The target is a MarR family transcriptional regulator from Anaerostipes.

Target sequence: MNQEREIGTRFKHIHDKFTQHMNQKLRCLNVTYSQMELLLFLAEHQDRKITQKDIGEFMKVKHSTVIGILRRLEAKGFLYCVVDEENKRCRNVILTQKGLGLKCEMEAHRREEEQRIRRALSEEDSHKLYELLGKVLESLE

Starting minibinder: MTETQELLELLRRFIADSDRELEALRAEYAATGDDETLSAIIFVQNERRATREILEDLAAKAKREEEAQ

Computed backbone of the complex, before any changes:
């Protein structure tokens, strides 16, 4: 069978284009797509303490990678890390006002890209696609 | 140094840091073949590319502002 018709190849192309488009939209904010995801995670969980371990679980990445992305965001002034007084092996990650100030624009860009996907499909097909992708994801876990 | 120039220098440093990170990760992968290390290499490569695009856009903006003076 032609490799170009494989579902897996299509996933790769969609992922590459989606991330490329998101990074393009985010350049004016001086953040990458991955940095946006981390910042929005923090902004959406301001009601509780978020540790570096929590971020690793959220992003599904190696701990050293988490440390690297946090260091970059801290140097840009979007967040800072502090030792947890109750568990000194843990570091809490806290948004600054500068980091929180990006929330609305980052959410708007995420919504625009979601709408771009949905406009390519009928409402029924969008719902069906979401369900089918869920089944595929479950089979790969 | 201007705020824009400070950000440019910071982004250049991040790219240099990424190059060192990739060197270390590639050596680790060659020794272990670990899939988690391969995933980290891919992640850092993508972050470096996105960061370079921010740097290039910011540098072009800074040049236009300099020429307008």
């Amino acid at each position: 069978m032609n490799q170009e018709r494989e579902i897996g190849t299509r996933f790769k192309h969609i992922h590459d284009k989606f991330t490329q488009h998101m990074n393009q939209k985010l350049r004016c904010l001086n953040v990458t797509y991955s940095q946006m995801e981390l910042l929005l995670f923090l902004a959406e969980h301001q009601d509780r303490k978020i540790t570096q371990k929590d971020i690793g679980e959220f992003m599904k990445v190696k701990h050293s990678t988490v440390i690297g992305i946090l260091r970059r965001l801290e140097a840009k002034g979007f967040l800072y890390c502090v030792v947890d007084e109750e568990n000194k092996r843990c570091r809490n990650v806290i948004l600054t006002q500068k980091g929180l100030g990006l929330k609305c624009e980052m959410e708007a860009h995420r919504r625009e890209e979601e709408q771009r996907i949905r406009r390519a499909l009928s409402e029924e097909d969008s719902h069906k696609l979401y369900e089918l992708l869920g089944k595929v994801l479950e089979s790969l876990e | 140094m201007t705020e824009t120039q400070e950000l440019l220098e910071l982004l250049r440093r991040f790219i240099a840091d990424s190059d060192r990170e990739l060197e270390a990760l590639r050596a680790e992968y060659a020794a272990t073949g670990d899939d988690e290390t391969l995933s980290a290499i891919i992640f850092v490569q993508n972050e470096r590319r996105a960061t370079r695009e921010i740097l290039e856009d910011l540098a072009a903006k800074a040049k236009r502002e300099e020429e307008a003076q």

Every structure and binding outcome here comes from computer prediction rather than measurement.

## Trial 1: Positions 51 and 55

What does Thr51→Asp/Leu55→Tyr do on the binder's second helix? The pair is expected to hurt. Thr51 only grazes the target's Thr32, and Asp51 merely brushes Thr32, Gln35, Arg72 and Lys76. Position 55 makes no lasting contact either way. The binder's Glu47 gains a hydrogen bond to target Gln35, but its Glu36 and Ile54 lose packing against Lys62 and Val31. Neither swap can be singled out, and the starting design remains the running best.

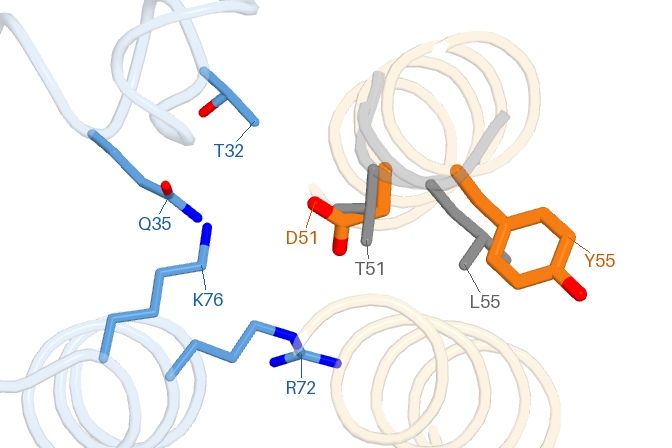
Thr51→Asp/Leu55→Tyr with target Thr32, Gln35, Arg72 and Lys76, showing old side chains in gray, new ones in orange and target residues in blue. Only one of the repeated predictions is pictured each time, with dashes for its possible hydrogen bonds; the text counts only contacts that most of the models share.

## Trial 2: Position 23

Does reversing a charge on the first helix with Glu23→Arg matter? Predicted affinity is about the same. Neither side chain keeps in touch with the target, which probably explains the indifference. The swap is dropped.

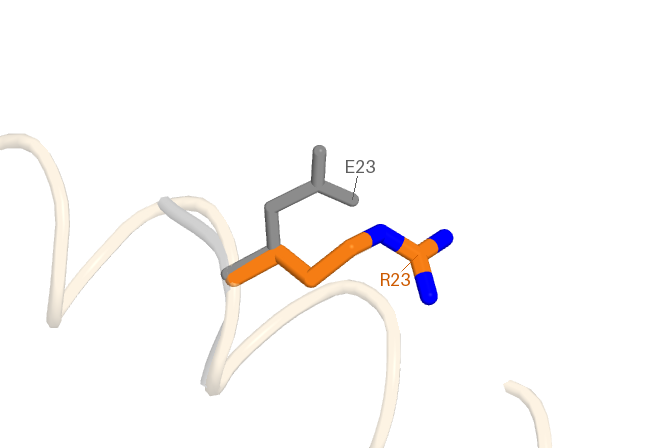
Glu23→Arg, with no target residue close enough to draw.

## Trial 3: Position 40

How does Ala40→Leu, on the second helix, fare? The variant is predicted to bind far more weakly and has no reliable docked structure. Ala40 lies against Lys62 in a target loop, where leucine's larger, branched side chain may not fit. Alanine stays.

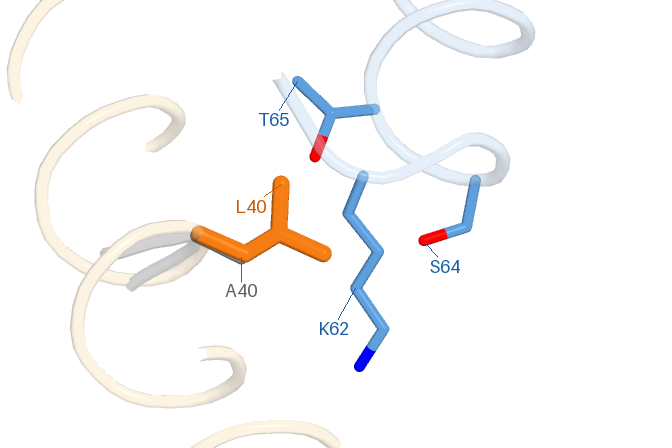
Ala40→Leu laid onto the earlier design's pose, with target Lys62, Ser64 and Thr65.

## Trial 4: Position 57

What about Asp57→Glu, further along that helix? It is expected to hurt badly. Asp57 rests against the target's Arg27, while the variant cannot be placed with confidence. Glutamate keeps the charge and adds only a methylene, so the contacts don't explain the drop. The swap is discarded.

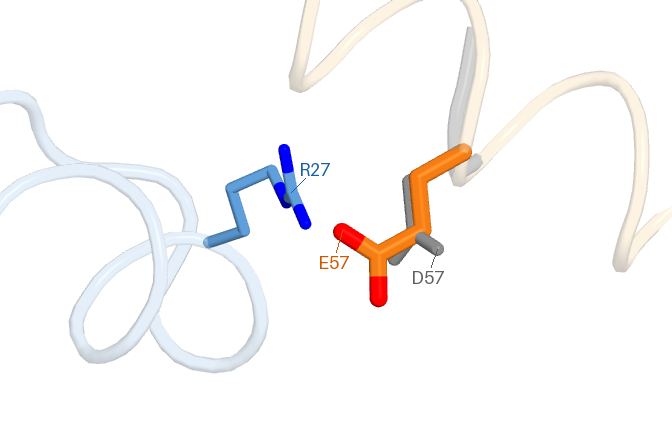
Asp57→Glu laid onto the earlier design's pose, with target Arg27.

## Trial 5: Position 53

What happens with Glu53→Lys, one turn back? Predicted affinity is much lower, and no convincing complex emerges. Glu53 forms a salt bridge with the target's Arg27, so lysine presumably turns attraction into repulsion. The running best is unchanged.

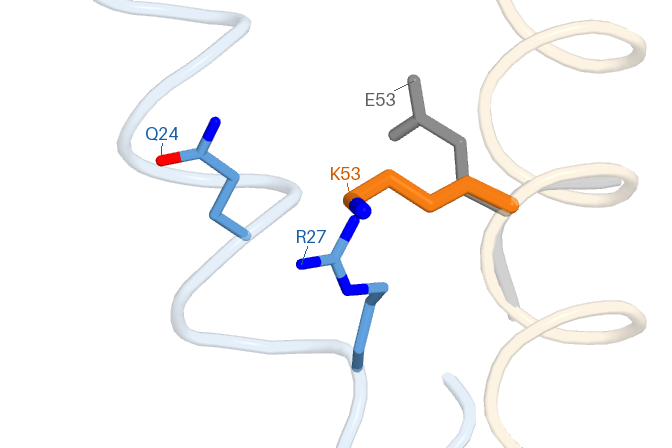
Glu53→Lys laid onto the earlier design's pose, with target Gln24 and Arg27.

## Trial 6: Position 18

How does the first helix take Ser18→Tyr? The swap is expected to help. Serine hydrogen-bonds to the target's Arg72, whereas tyrosine packs against it. An aromatic ring offers arginine a broad surface and can attract its positive charge, a plausible source of the gain. The binder's Asp57 also picks up a salt bridge to target Arg27. This becomes the running best.

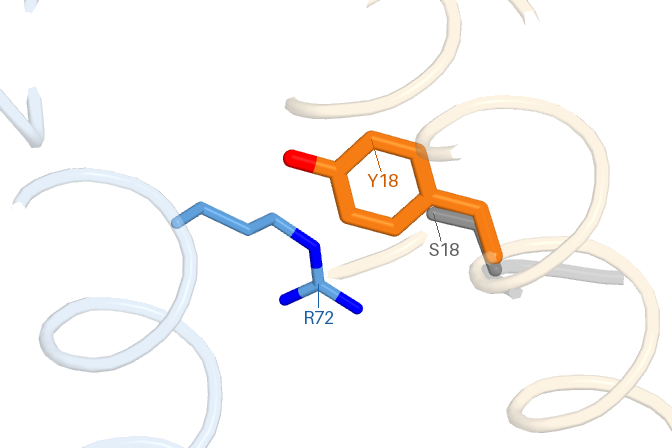
Ser18→Tyr with target Arg72.

## Trial 7: Position 51

With Tyr18 in place, what does Thr51→Asp do alone? Predicted affinity is higher. Where threonine skims the target's Thr32, aspartate hydrogen-bonds to Gln35 and forms a salt bridge with Lys76, both natural partners for a carboxylate. The binder's Tyr18 adds a hydrogen bond to target Arg72, and its Leu25 settles against Lys62. Trial 1 differed at both 18 and 55, so the contrast has no single established cause. Asp51 joins the running best.

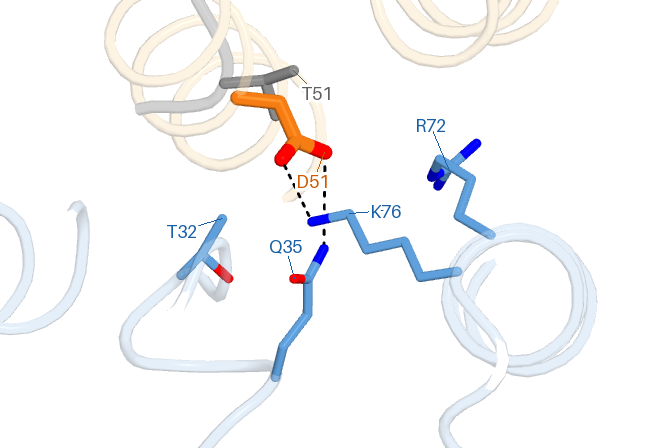
Thr51→Asp with target Thr32, Gln35, Arg72 and Lys76.

## Trial 8: Positions 37 and 51

Where does Thr37→Val/Asp51→Ser, both on the second helix, lead? This design is predicted to bind more weakly. Position 37 has only glancing contact with the target's Lys62 before and after. Ser51 gives up aspartate's bonds to Gln35 and Lys76 and just grazes Thr32, while the binder's Leu25 loses its packing on Lys62. Losing the carboxylate is the likelier cause, though the swaps are not separated. Neither is kept.

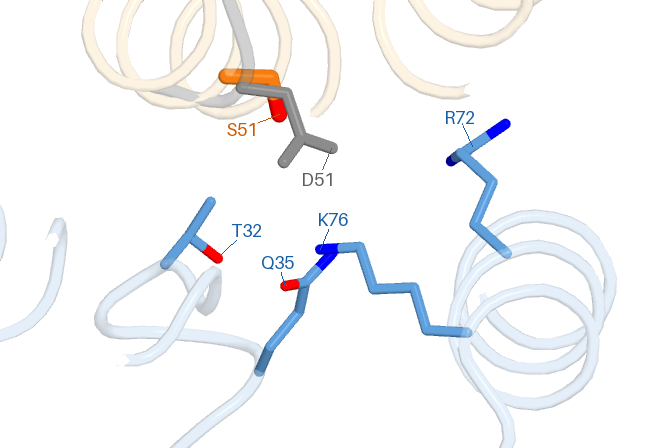
Asp51→Ser with target Thr32, Gln35, Arg72 and Lys76.

## Trial 9: Position 10

What is the effect of Leu10→Lys on the first helix? Predicted affinity hardly moves. Leucine packs against the target's Ala75 and Lys76. Lysine lets go of Lys76 but still leans on Ala75 and hydrogen-bonds to its backbone, possibly an even trade. Leu10 stays.

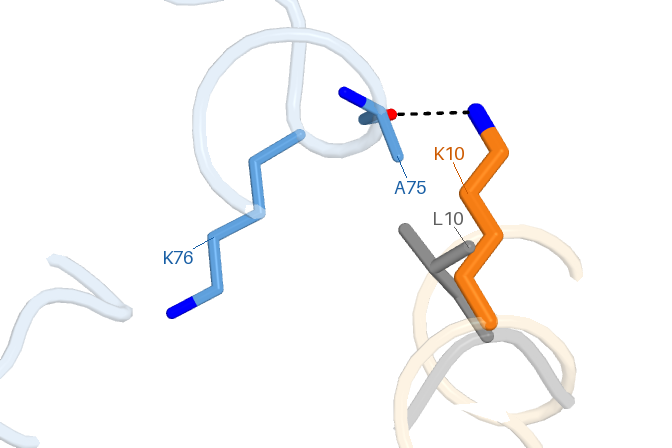
Leu10→Lys with target Ala75 and Lys76.

## Trial 10: Positions 14 and 55

How about Phe14→Ile/Leu55→Tyr, one swap on each helix? The design is predicted to bind more tightly. Phe14 covers the target's Arg72, Ala75 and Lys76, and Ile14 keeps Arg72 and Lys76. Position 55 still has no stable contact.

Nearby, the binder's Asp17 gains packing against target Arg71 and a salt bridge to Arg72, and its Glu21 gains a salt bridge to Arg71. Lost are Leu25's packing on target Lys62 and Asp57's salt bridge to Arg27. The smaller isoleucine may let the first helix's acids approach the arginines, but neither swap is isolated. Both enter the running best.

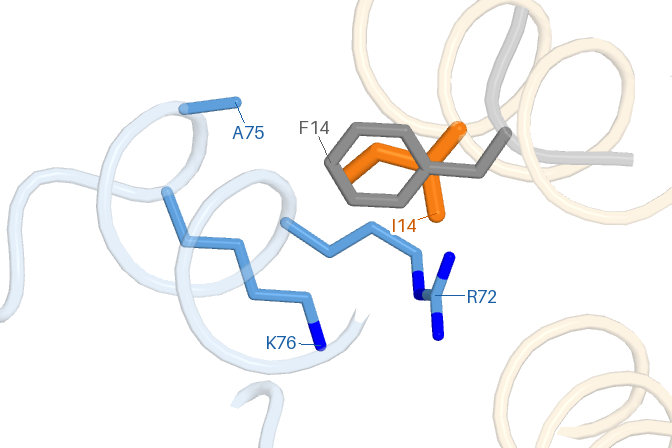
Phe14→Ile with target Arg72, Ala75 and Lys76.

## Trial 11: Position 14

Does Ile14→Leu make a difference? It is expected to have little effect. Both isomers pack against the target's Arg72 and Lys76, suggesting that the exact branching is unimportant. Ile14 is retained.

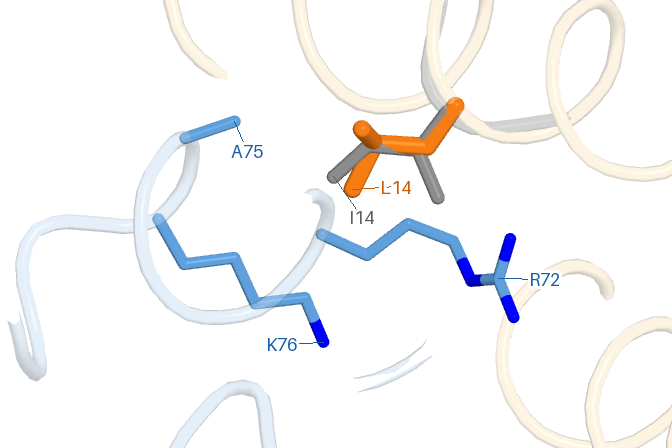
Ile14→Leu with target Arg72, Ala75 and Lys76.

## Trial 12: Positions 20 and 57

What comes of Arg20→Ala/Asp57→Glu? Predicted affinity holds roughly level. Position 20, on the first helix, never steadily engages the target. Glu57 keeps aspartate's packing against target Arg27 and adds a salt bridge. The penalty from trial 4 does not recur, perhaps because the interface is now better anchored elsewhere. The running best stands.

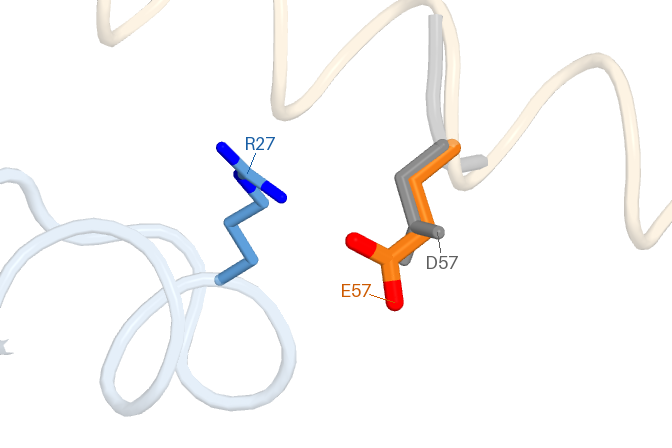
Asp57→Glu with target Arg27.

## Trial 13: Position 57

And removing the charge with Asp57→Ala? The variant is predicted to bind about as tightly. Alanine scarcely reaches the target's Arg27, so aspartate's packing there seems to contribute little in this design. Asp57 stays.

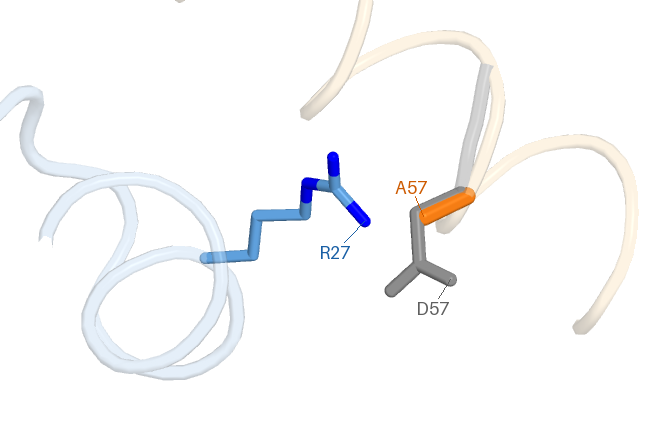
Asp57→Ala with target Arg27.

## Trial 14: Positions 4 and 57

How does Thr4→Tyr/Asp57→Glu compare? It is expected neither to help nor to hurt. Position 4, at the start of the first helix, has no persistent target contact with either residue. Glu57 again adds a salt bridge to its packing on target Arg27, without evident benefit. Both swaps are left behind.

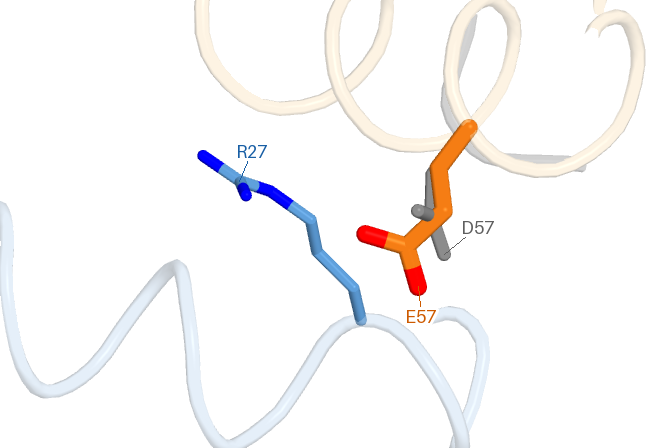
Asp57→Glu with target Arg27.

## Trial 15: Positions 18 and 57

What follows from Tyr18→Asp/Asp57→Glu? Predicted affinity is far lower. Asp18 replaces tyrosine's packing and hydrogen bond with a salt bridge to the target's Arg72, and the binder's Asp17 loses its packing on Arg71 and its bridge to Arg72. Glu57 bridges to target Arg27, while the binder's Phe43 and Glu47 gain contacts with Met59 and Gln35.

Since Glu57 was tolerated in trials 12 and 14, suspicion falls on position 18, where a charge pair seems a poor substitute for the ring. The pair is discarded.

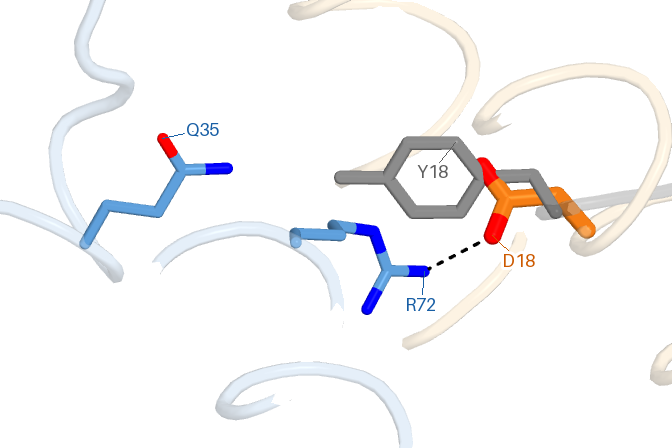
Tyr18→Asp with target Gln35 and Arg72.

## Trial 16: Position 47

What does Glu47→Arg do midway along the second helix? It is expected to hurt severely, leaving the binder's placement uncertain. Glu47 packs against the target's Thr32 and hydrogen-bonds to Thr32 and Ser34. Arginine is longer and donates hydrogen bonds where glutamate accepts them, so it probably cannot reproduce that arrangement. Glu47 stays.

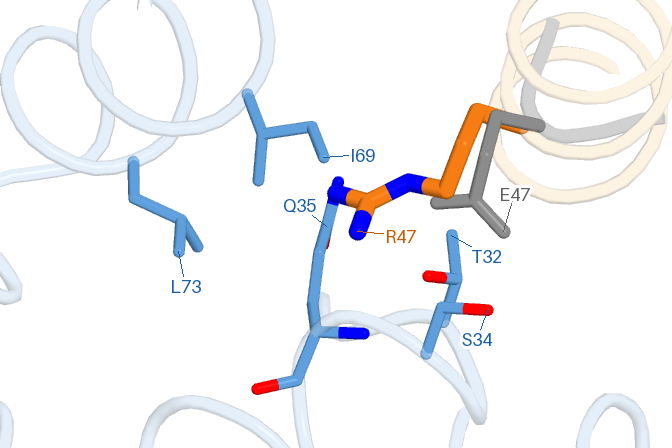
Glu47→Arg laid onto the earlier design's pose, with target Thr32, Ser34 and Gln35.

## Trial 17: Positions 50 and 53

Does Ala50→Asn/Glu53→Asp, on the same helix, shift anything? Predicted affinity is essentially unchanged. Asn50 keeps alanine's packing on the target's Thr32 and also reaches Asn23. Asp53 preserves glutamate's packing and salt bridge with target Arg27, which the binder's Asp57 now bridges too. Taken with trial 5, this suggests that charge matters more than length at 53. Neither swap is adopted.

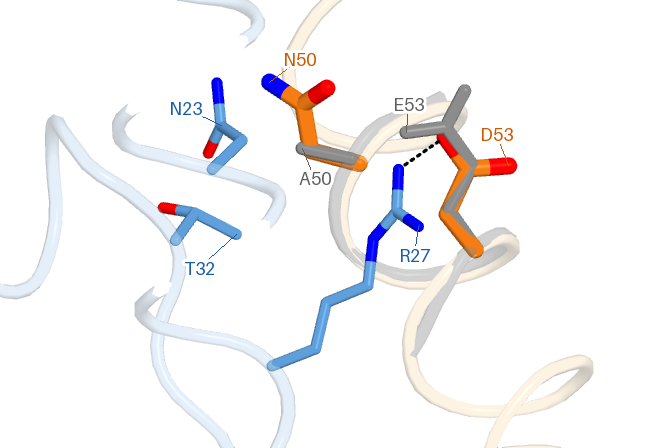
Ala50→Asn/Glu53→Asp with target Asn23, Arg27 and Thr32.

## Trial 18: Positions 17 and 47

How does Asp17→Glu/Glu47→Leu turn out? The design is predicted to bind much more weakly, with no trustworthy docked arrangement. Asp17 forms salt bridges with the target's Arg71 and Arg72, which glutamate could in principle keep. Leucine's side chain, however, cannot make Glu47's hydrogen bonds to target Thr32 and Ser34. This trial cannot divide the blame, and the running best holds.

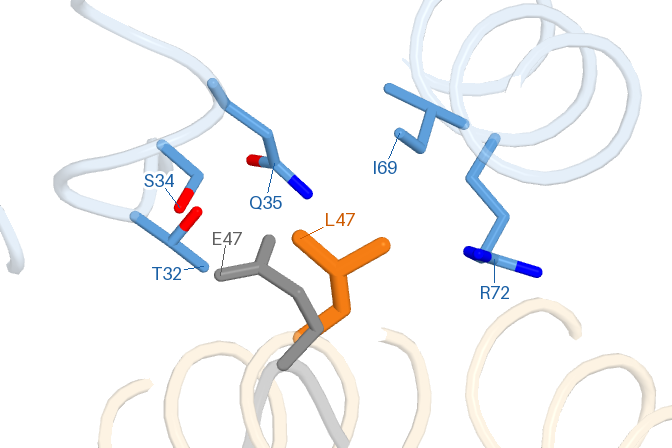
Glu47→Leu laid onto the earlier design's pose, with target Thr32, Ser34 and Arg72.

## Trial 19: Position 47

What about Glu47→Leu by itself? Predicted affinity is far lower, again without a dependable complex. This swap is enough to account for trial 18, leaving the effect of Asp17→Glu unknown. Both leucine and arginine fare poorly here, which points to a need for glutamate's hydrogen bonds to target Thr32 and Ser34. The swap is dropped.

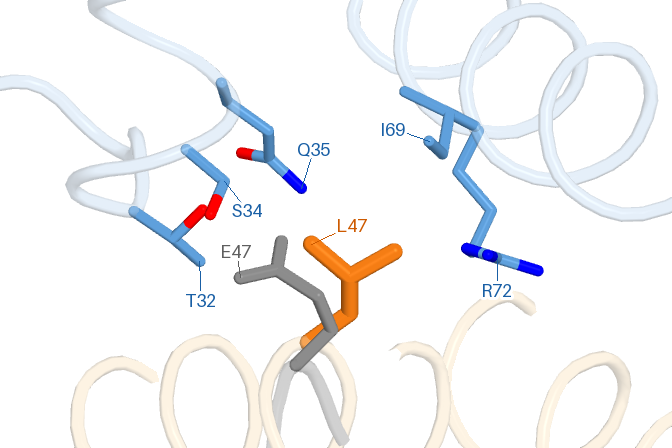
Glu47→Leu laid onto the earlier design's pose, with target Thr32, Ser34 and Gln35.

## The overall best

The best design comes from trial 10 and carries Phe14→Ile/Ser18→Tyr/Thr51→Asp/Leu55→Tyr. It is predicted to bind far more tightly than the starting design, through a confidently modelled interface.

Final sequence: MTETQELLELLRRIIADYDRELEALRAEYAATGDDETLSAIIFVQNERRADREIYEDLAAKAKREEEAQ

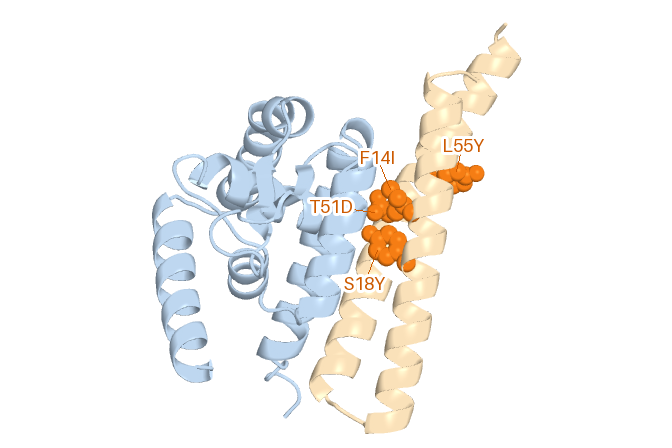
The final complex, with the target in pale blue, the binder in pale orange and side chains that differ from the start as orange spheres.

## What this target wants

The predictions favor a binder that meets the target's basic residues with acids and nonpolar packing. On the first helix, that means Tyr18 against target Arg72, with Asp17 and Glu21 pairing with Arg71 and Arg72. Isoleucine or leucine serves at 14, and leucine or lysine at 10.

On the second helix, they favor Glu47 for the target's Thr32 and Ser34, Asp51 for Gln35 and Lys76, an acid at 53 for Arg27, and a small residue at 40 beside Lys62. The binder's Glu28, Glu36 and Thr37 also meet Lys62, and Phe43 and Ile54 supply hydrophobic packing, though none of these is tested alone.

Binder positions 4, 20 and 23 appear to offer little, Tyr55's contribution is unresolved, and 57 looks tolerant in the improved design despite its sensitivity in the starting one. The predictions argue against bulk at 40, positive charge at 53, arginine or leucine at 47 and, less directly, giving up the ring at 18 or the acid at 51.